# Mutating a minibinder against a Planctomycetota response regulator

The target is a putative response regulator protein from Planctomycetota, or possibly one domain of it. Its site spans helices and neighbouring loops, mixing hydrophobic side chains with charged ones.

Target sequence: MVIDVPETMYAAGSEKPEAILVAEDEYAVREIMEKLLENKGYKVISAVDGEDAVNKFEGHKGCIDMLLFDVMMPGMNGRNAYDRIKKIKPDIKTLFMGGYSENILTNKDLQDGRVYFLQKPIIPDKLFHKVSEILST

Starting minibinder, 79 residues: SREPFIRAALRYIARRRRDVYAELISAYPLPDKGREFLLLQFRVTDRRGRVEWFVFLVDINRREVLPLQHYAFGGEVRR

Here is the predicted structure of the unmutated complex.
Amino acid sequence: MVIDVPETMYAAGSEKPEAILVAEDEYAVREIMEKLLENKGYKVISAVDGEDAVNKFEGHKGCIDMLLFDVMMPGMNGRNAYDRIKKIKPDIKTLFMGGYSENILTNKDLQDGRVYFLQKPIIPDKLFHKVSEILST
Amino acid sequence: SREPFIRAALRYIARRRRDVYAELISAYPLPDKGREFLLLQFRVTDRRGRVEWFVFLVDINRREVLPLQHYAFGGEVRR
Repeated sequence: MVIDVPETMYAAGSEKPEAILVAEDEYAVREIMEKLLENKGYKVISAVDGEDAVNKFEGHKGCIDMLLFDVMMPGMNGRNAYDRIKKIKPDIKTLFMGGYSENILTNKDLQDGRVYFLQKPIIPDKLFHKVSEILST
Repeated sequence: SREPFIRAALRYIARRRRDVYAELISAYPLPDKGREFLLLQFRVTDRRGRVEWFVFLVDINRREVLPLQHYAFGGEVRR
């Protein structure tokens, strides 16, 4: 028997901000990403690596609307964390961030239509456009 | 005005790289807890067409320009 955990109820008449789980191991980048997205009205949950990302995804009881993961992180990388989370929520929308040679998307990922890649450097206006596009699909 | 911060960033780049073209790609405001920050991102191209990114966090109130070392937002520089 699966144990159900009740979701937090929102007050009537309020809109729930879309929630983004951000995984980035570098403190300065993680802080900047969090502030950029929060200033746009998103709820941000931040993770310091892939293992932390999986733990925080599980802890938020399915209240996360998309993942924003750096590909390269020490320990569990972003792809491995995504693979673990996809087993929990197969339809999770995901944006990977990576350098020139770090694009890990397969043709199957591209055909899925739920997995995207943003090449570093992260330019704020391009980030916002991509996030908005992903969340509207 | 943002021009003094841009000039300070360009001087920083010029001291560390010679014979390059530096282009400001983004100057994005980043308010945080009542303080005003500015994120500056420069694309720096050498004579051989190799690209390196320089990124700065500006504290507008203190008039400080801080380079971000090992910035994960930087693109790969080809050798």

None of these binders has been made or tested, so structures and outcomes alike are computed predictions.

In the starting model, binder Tyr28 and Leu30, on the first strand, cover target Leu36 and its neighbours. Binder Trp53 rests on target Pro121 and Ile123, and binder Phe73 reaches from a loop to a hydrophobic patch around target Ile32. Each trial mutates the best design so far, called the working design, and is compared with it.

## Trial 1: Ser26Asp and Phe73Asn

With Ser26Asp and Phe73Asn, the complex is predicted to be about as tight as before. Binder Asp26 lies against target Ile123, while Asn73 gives up the phenylalanine's hydrophobic contacts. The binder shifts, bringing its Leu39 onto target Pro124 and its Leu57 onto target Ile32, which may compensate. Neither mutation is kept.

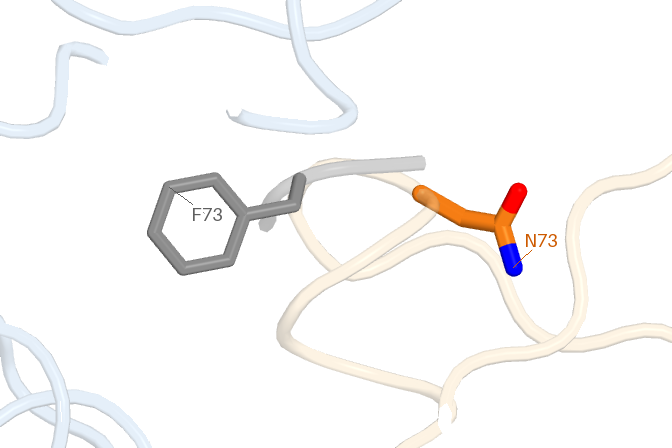
Phe73Asn, with the old binder overlaid on the new pose, the old side chain gray and the new orange; target residues, blue in close-ups, are too distant to appear here. Only one of the repeated predictions is pictured each time, with dashes for its possible hydrogen bonds; a bond that most other predictions lack is treated as absent in the text.

## Trial 2: Ala72Tyr and Gly75Leu

The model says Ala72Tyr and Gly75Leu weaken the interface. Both original loop residues graze target Lys120, but neither larger replacement finds a stable partner. The binder moves, and its Phe73 leaves target Val29, Ile32 and Ile122, suggesting that the added bulk unseats the loop. The pair is dropped.

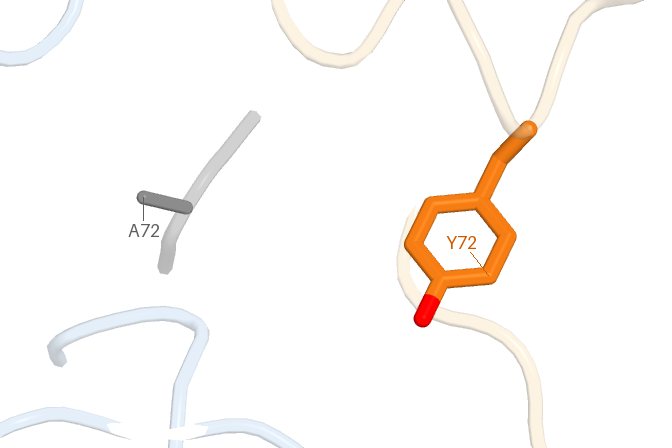
Ala72Tyr, with the old binder overlaid on the new pose and no target residue near enough to draw.

## Trial 3: Tyr28His and Phe37Arg

For Tyr28His with Phe37Arg, the predicted change in binding is an increase. Binder His28 covers target Leu36, Pro124 and Phe128 as the tyrosine does. On the second strand, Arg37 replaces an unengaged phenylalanine and forms a salt bridge with target Glu31. That charge pair is a plausible cause, though neither mutation is tested alone. Both enter the working design.

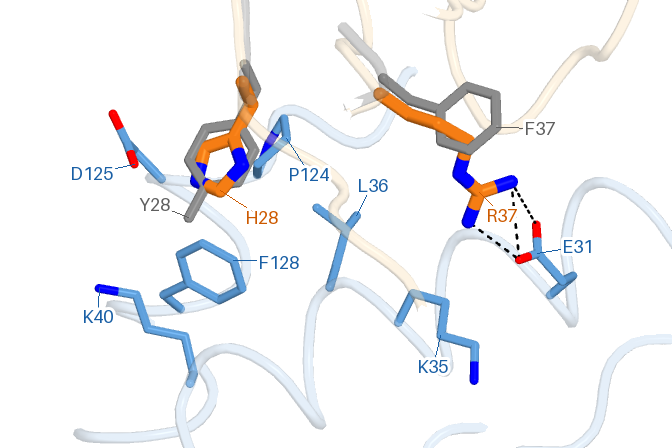
Tyr28His and Phe37Arg, with target residues including Glu31, Leu36, Pro124 and Phe128.

## Trial 4: Trp53Asp and Gln69Glu

Predicted binding for the Trp53Asp and Gln69Glu variant is far weaker than for the working design. Beforehand, binder Trp53, on the third strand, covers target Pro121 and Ile123, while binder Gln69, on the fourth, has no lasting contact. The variant cannot be placed reliably, so its contacts are unknown, and it is discarded.

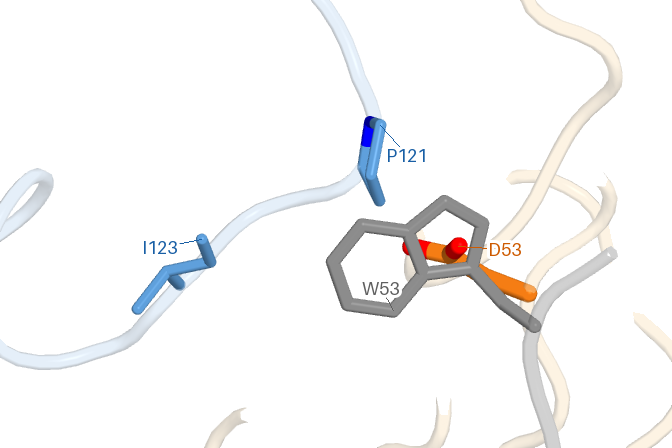
Trp53Asp, with target Pro121 and Ile123.

## Trial 5: Trp53Asp

The model suggests that Trp53Asp alone greatly hinders recognition of the target. Again no dependable pose emerges, so this mutation is enough to account for the previous result. A short, charged aspartate is presumably a poor substitute for a broad ring over nonpolar target Pro121 and Ile123. Trp53 stays.

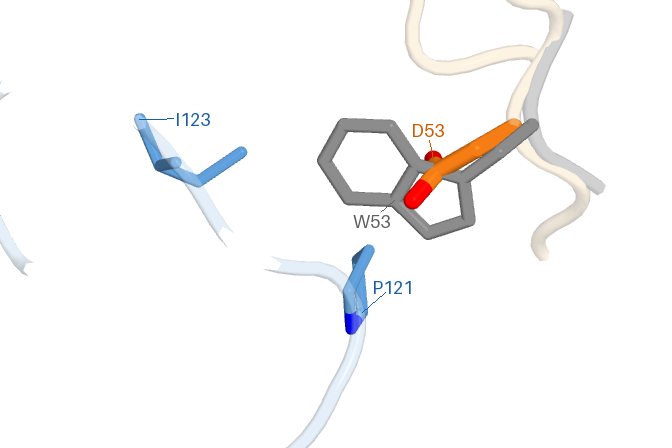
Trp53Asp overlaid on the earlier pose, with target Pro121 and Ile123.

## Trial 6: Ser26Arg and Asp32Phe

The complex bearing Ser26Arg and Asp32Phe is expected to be much looser. In the working design, binder Ser26 brushes target Ile123 and Pro124, and binder Asp32 forms a salt bridge with target Lys35. Crowding at the first position or loss of charge at the second could matter, but the new pose is too uncertain to tell. Neither is retained.

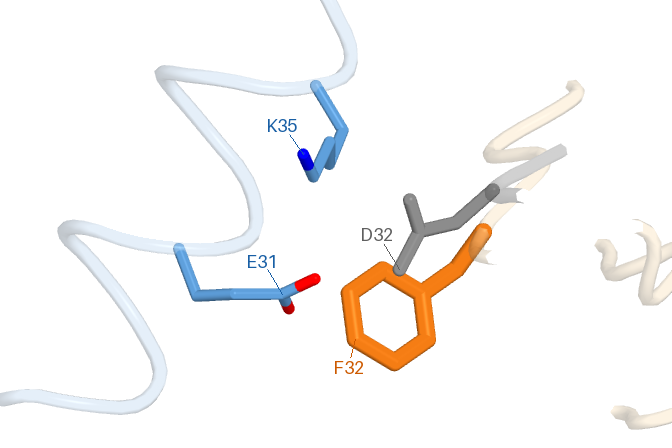
Asp32Phe overlaid on the earlier pose, with target Glu31 and Lys35.

## Trial 7: Arg37Phe and Phe73Asp

In the model, Arg37Phe and Phe73Asp weaken the interface severely. Binder Phe37 cannot keep the salt bridge to target Glu31, and Asp73 abandons the hydrophobic patch, only grazing target Tyr100. The shifted binder gains contacts through its Gln69 and Tyr71, apparently too little to offset the combined loss. The working design stands.

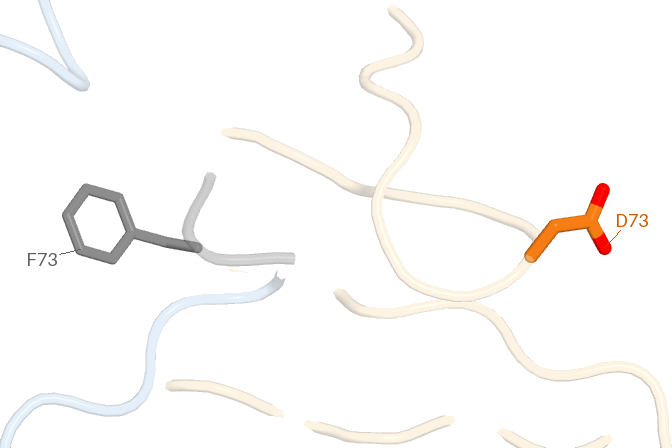
Phe73Asp, with the old binder overlaid on the new pose and no target residue within drawing range.

## Trial 8: Ser26Asp

Computed binding strength is lower with Ser26Asp alone. Either side chain only skims target Ile123 and Pro124, but the pose moves, separating binder His28 from target Leu36 and binder Trp53 from target Ile123. A charge may sit awkwardly by this nonpolar surface, although the neutral first trial suggests the cost depends on context. Ser26 remains.

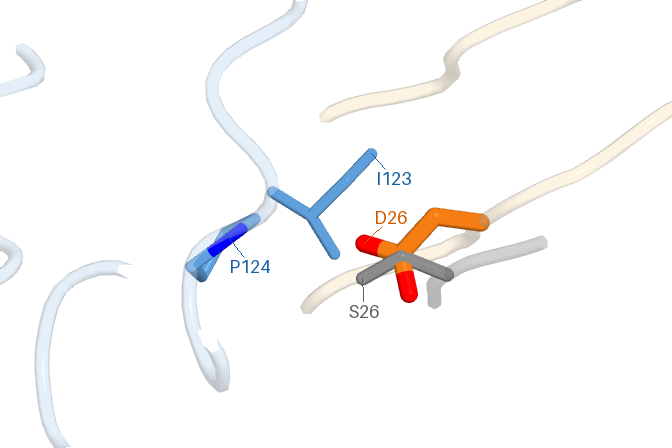
Ser26Asp, with target Ile123 and Pro124.

## Trial 9: Tyr71Glu

Modelling suggests that Tyr71Glu has little effect on recognition. Binder Tyr71, on the fourth strand, lightly touches target Lys120 and Pro121. The glutamate settles against Lys120 but also approaches target Glu102, so attraction and repulsion may cancel. It is not adopted.

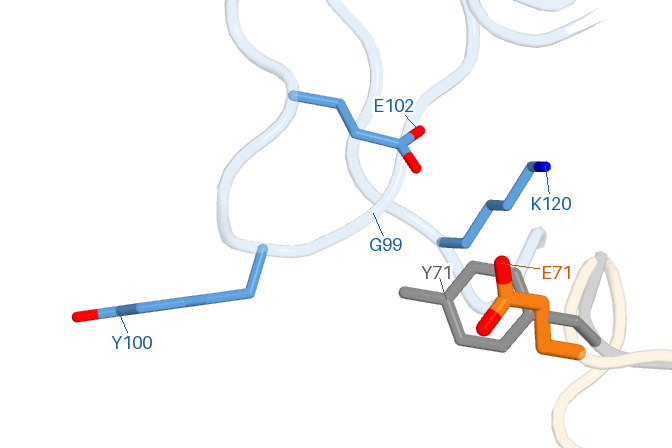
Tyr71Glu, with target Gly99, Tyr100, Glu102 and Lys120.

## Trial 10: Gly74Leu

With Gly74Leu, the modelled complex is looser. Both residues make only glancing contact with target Pro121, but binder His70 loses its hydrogen bond to target Glu26 and its packing against Ala28 and Val29. Glycine may permit a loop shape that leucine strains, and it stays in place.

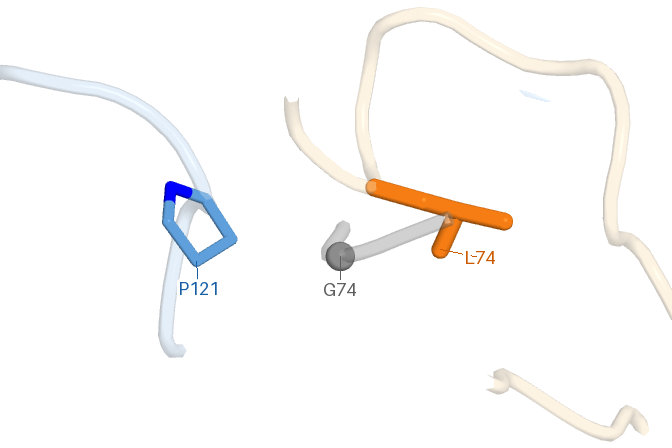
Gly74Leu, with target Pro121.

## Trial 11: Pro31Tyr

The model says Pro31Tyr strengthens the interface. Where the proline rests against target Asn39, binder Tyr31 makes a backbone hydrogen bond to it. Binder Phe73 also gains target Leu36, while binder His70 loses its bond to target Glu26. The starting proline shows a backbone bond to Asn39 too, so the contacts do not clearly explain the gain. Tyr31 is carried forward.

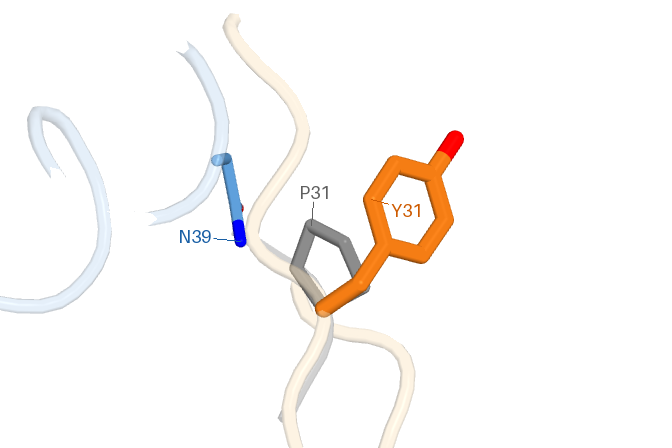
Pro31Tyr, with target Asn39.

## Trial 12: Glu76Arg

For Glu76Arg, essentially no change in binding is predicted. Neither side chain holds a contact with the target from this loop, which probably explains why reversing the charge matters so little in this pose. The working design keeps Glu76.

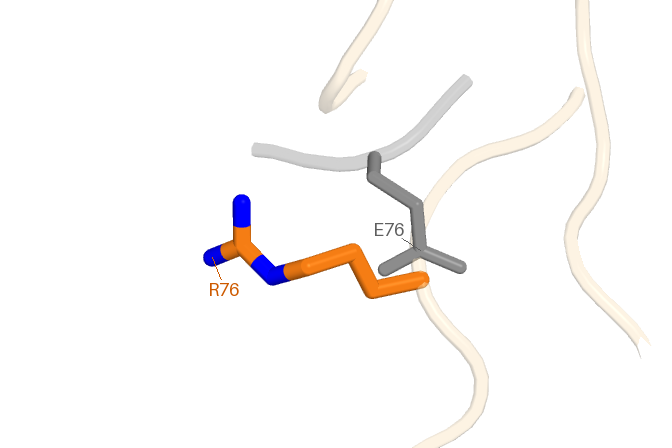
Glu76Arg, with no target residue close enough to show.

## Trial 13: His28Tyr and Gln41Thr

Predicted binding is stronger with His28Tyr and Gln41Thr. Restored binder Tyr28 keeps the same partners. On the second strand, Thr41 trades glutamine's hydrogen bond to the target Ile122 backbone for packing against Pro121 and Ile123, which may suit its methyl group. The pose shifts, pairing binder Arg35 with target Glu31 and bringing binder Leu39 onto target Pro124. The credit cannot be divided, and both mutations are kept.

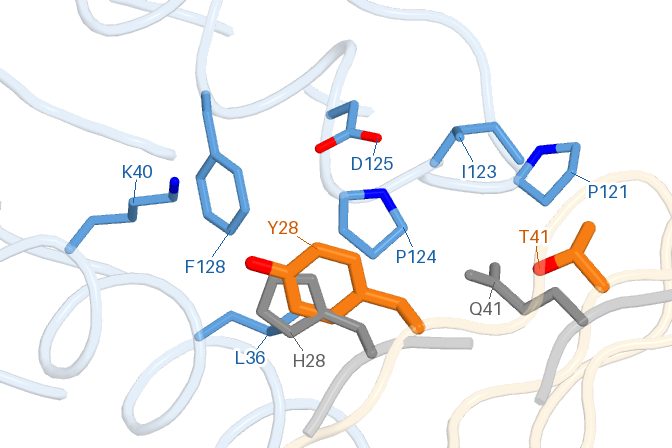
His28Tyr and Gln41Thr, with target residues including Leu36, Pro121, Ile123, Pro124 and Phe128.

## Trial 14: Leu30His

The model suggests that Leu30His sharply impairs recognition. Binder Leu30 lies across target Lys35 and Leu36, whereas histidine retains only Leu36. Lysine's stem is hydrocarbon despite its charged tip, so leucine probably fits here better than a polar ring. Leu30 stays.

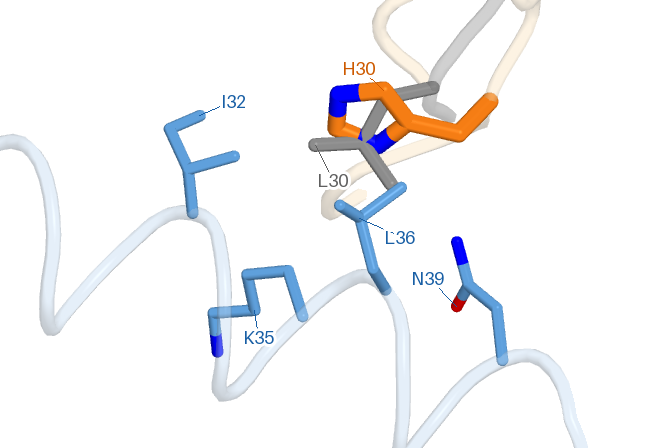
Leu30His, with target Ile32, Lys35, Leu36 and Asn39.

## Trial 15: Tyr31Leu and Leu68Pro

The complex with Tyr31Leu and Leu68Pro is predicted to be far looser. Binder Leu31 loses the bond to target Asn39, and Pro68 loses leucine's contacts with target Ala28 and Val29. As the pose shifts, binder Phe73 gains contacts, but both salt bridges to target Glu31 break. Proline may distort the fourth strand, though its effect is not isolated. Both mutations are dropped.

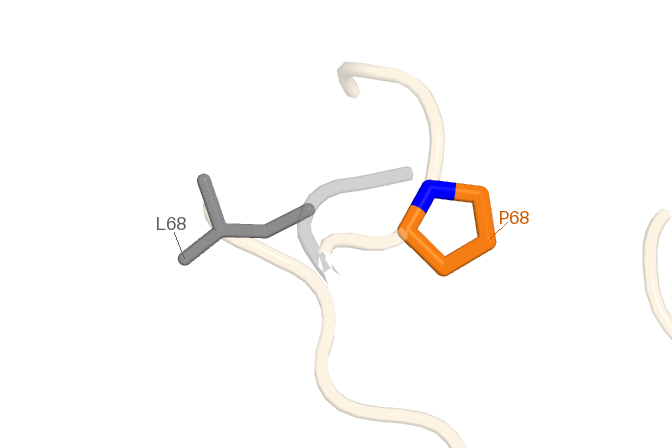
Leu68Pro, with the old binder overlaid on the new pose and no target residue near enough to draw.

## Trial 16: Gln69Glu, Phe73Asn, Gly75Lys and Glu76Arg

According to the model, Gln69Glu, Phe73Asn, Gly75Lys and Glu76Arg together strengthen the interface. Binder Glu69 exchanges a hydrogen bond to target Glu26 for a salt bridge with target Lys120. Binder Phe73 by now rests only on target Gln119, so asparagine may sacrifice little. Binder Lys75 meets target Glu102, and binder Gly74 bonds backbone to backbone with target Tyr100.

Binder Arg76 forms salt bridges with target Glu24, Asp25, Glu26 and Asp70, despite the nearby positive Lys120. Glu76Arg alone is neutral in trial 12, so reaching this acidic cluster seems to depend on its neighbours or the intervening change of pose. All four join the working design.

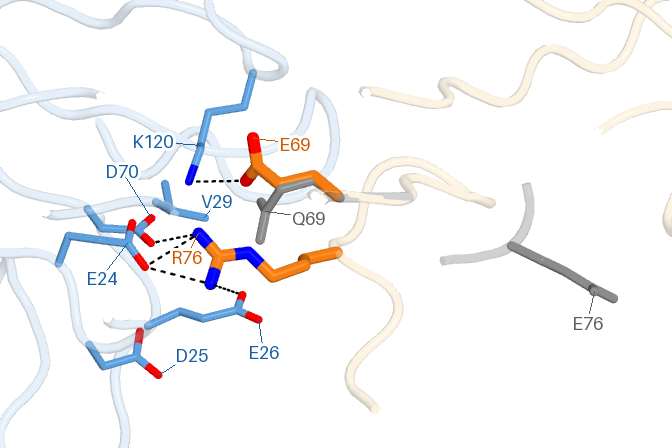
Glu76Arg and Gln69Glu, with the old binder overlaid on the new pose, beside target Glu24, Asp25, Glu26, Val29, Asp70 and Lys120.

## Trial 17: Leu30Trp and Asn73Tyr

Computed binding is weaker with Leu30Trp and Asn73Tyr. Binder Trp30 touches target Ile32 and Leu36 but leaves Lys35, while binder Tyr73 merely brushes target Ser101. The salt bridges to target Glu31 also disappear. As with histidine, a ring at binder position 30 may fit poorly, though Tyr73 could contribute. Neither is kept.

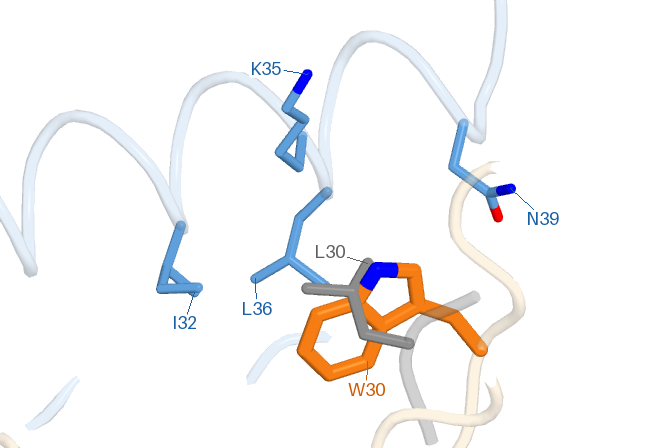
Leu30Trp, with target Ile32, Lys35, Leu36 and Asn39.

## Trial 18: Tyr31Gln, Val55Glu, Tyr71Gln and Lys75Asn

The model suggests that Tyr31Gln, Val55Glu, Tyr71Gln and Lys75Asn greatly hinder recognition. Binder Gln31 preserves the backbone bond to target Asn39. However, Glu55 loses valine's packing against target Pro121, Gln71 loses tyrosine's hold on target Lys120 and Pro121, and Asn75 leaves target Glu102. Uncovering the proline and putting a charge beside it may be costly, but no single mutation can be blamed. The set is discarded.

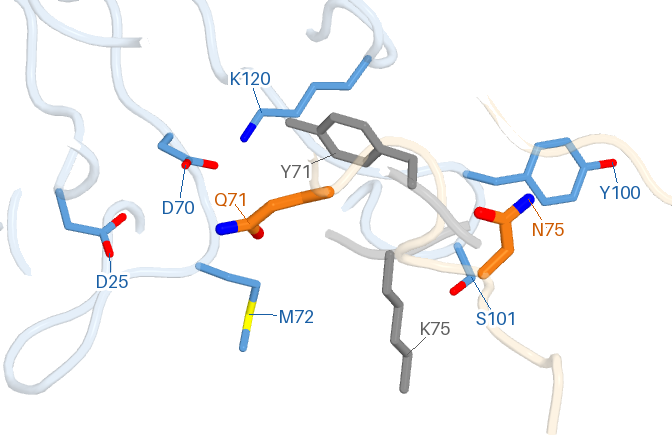
Tyr71Gln and Lys75Asn, with the old binder overlaid on the new pose, beside target residues including Tyr100, Ser101 and Lys120.

## The final design

The best design comes from trial 16 and is predicted to bind far better than the start. It carries Pro31Tyr, Phe37Arg, Gln41Thr, Gln69Glu, Phe73Asn, Gly75Lys and Glu76Arg.

Final sequence: SREPFIRAALRYIARRRRDVYAELISAYPLYDKGRERLLLTFRVTDRRGRVEWFVFLVDINRREVLPLEHYANGKRVRR

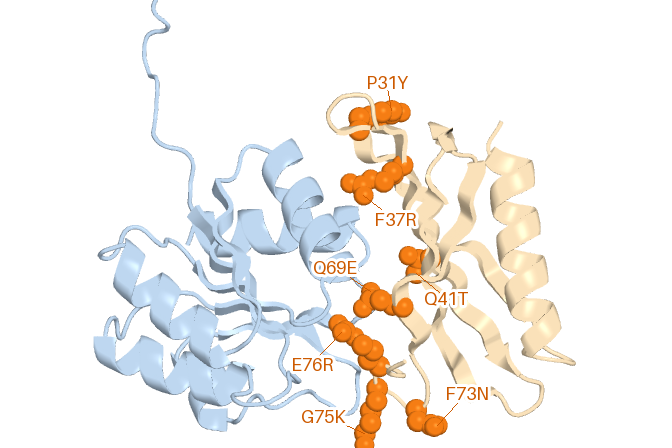
The whole final complex, with the target pale blue, the binder pale orange and side chains that differ from the start as orange spheres.

## What this target wants from a binder

The predictions favor a largely nonpolar centre. The clearest cases are binder Leu30 against target Lys35 and Leu36, and binder Trp53 against target Pro121. A ring at binder position 28 covers target Leu36, Pro124 and Phe128, with binder Leu39, Thr41, Val55, Leu57, Leu68 and Tyr71 extending the packing.

Around that centre, the favored designs match charges: binder Arg35 and Arg37 with target Glu31, binder Glu69 with target Lys120, and binder Arg76 with the acidic cluster around target Asp25. These pairs arise from combined mutations, so their separate worth is uncertain. Backbone hydrogen bonds link binder Tyr31 to target Asn39 and binder Gly74 to target Tyr100 and Ser101.

In the binder, the predictions argue against aspartate at 53 or 26, histidine at 30 and leucine at 74. With less certainty, they also disfavor tryptophan at 30, glutamate at 55, proline at 68 and changes that pull the arginines away from target Glu31.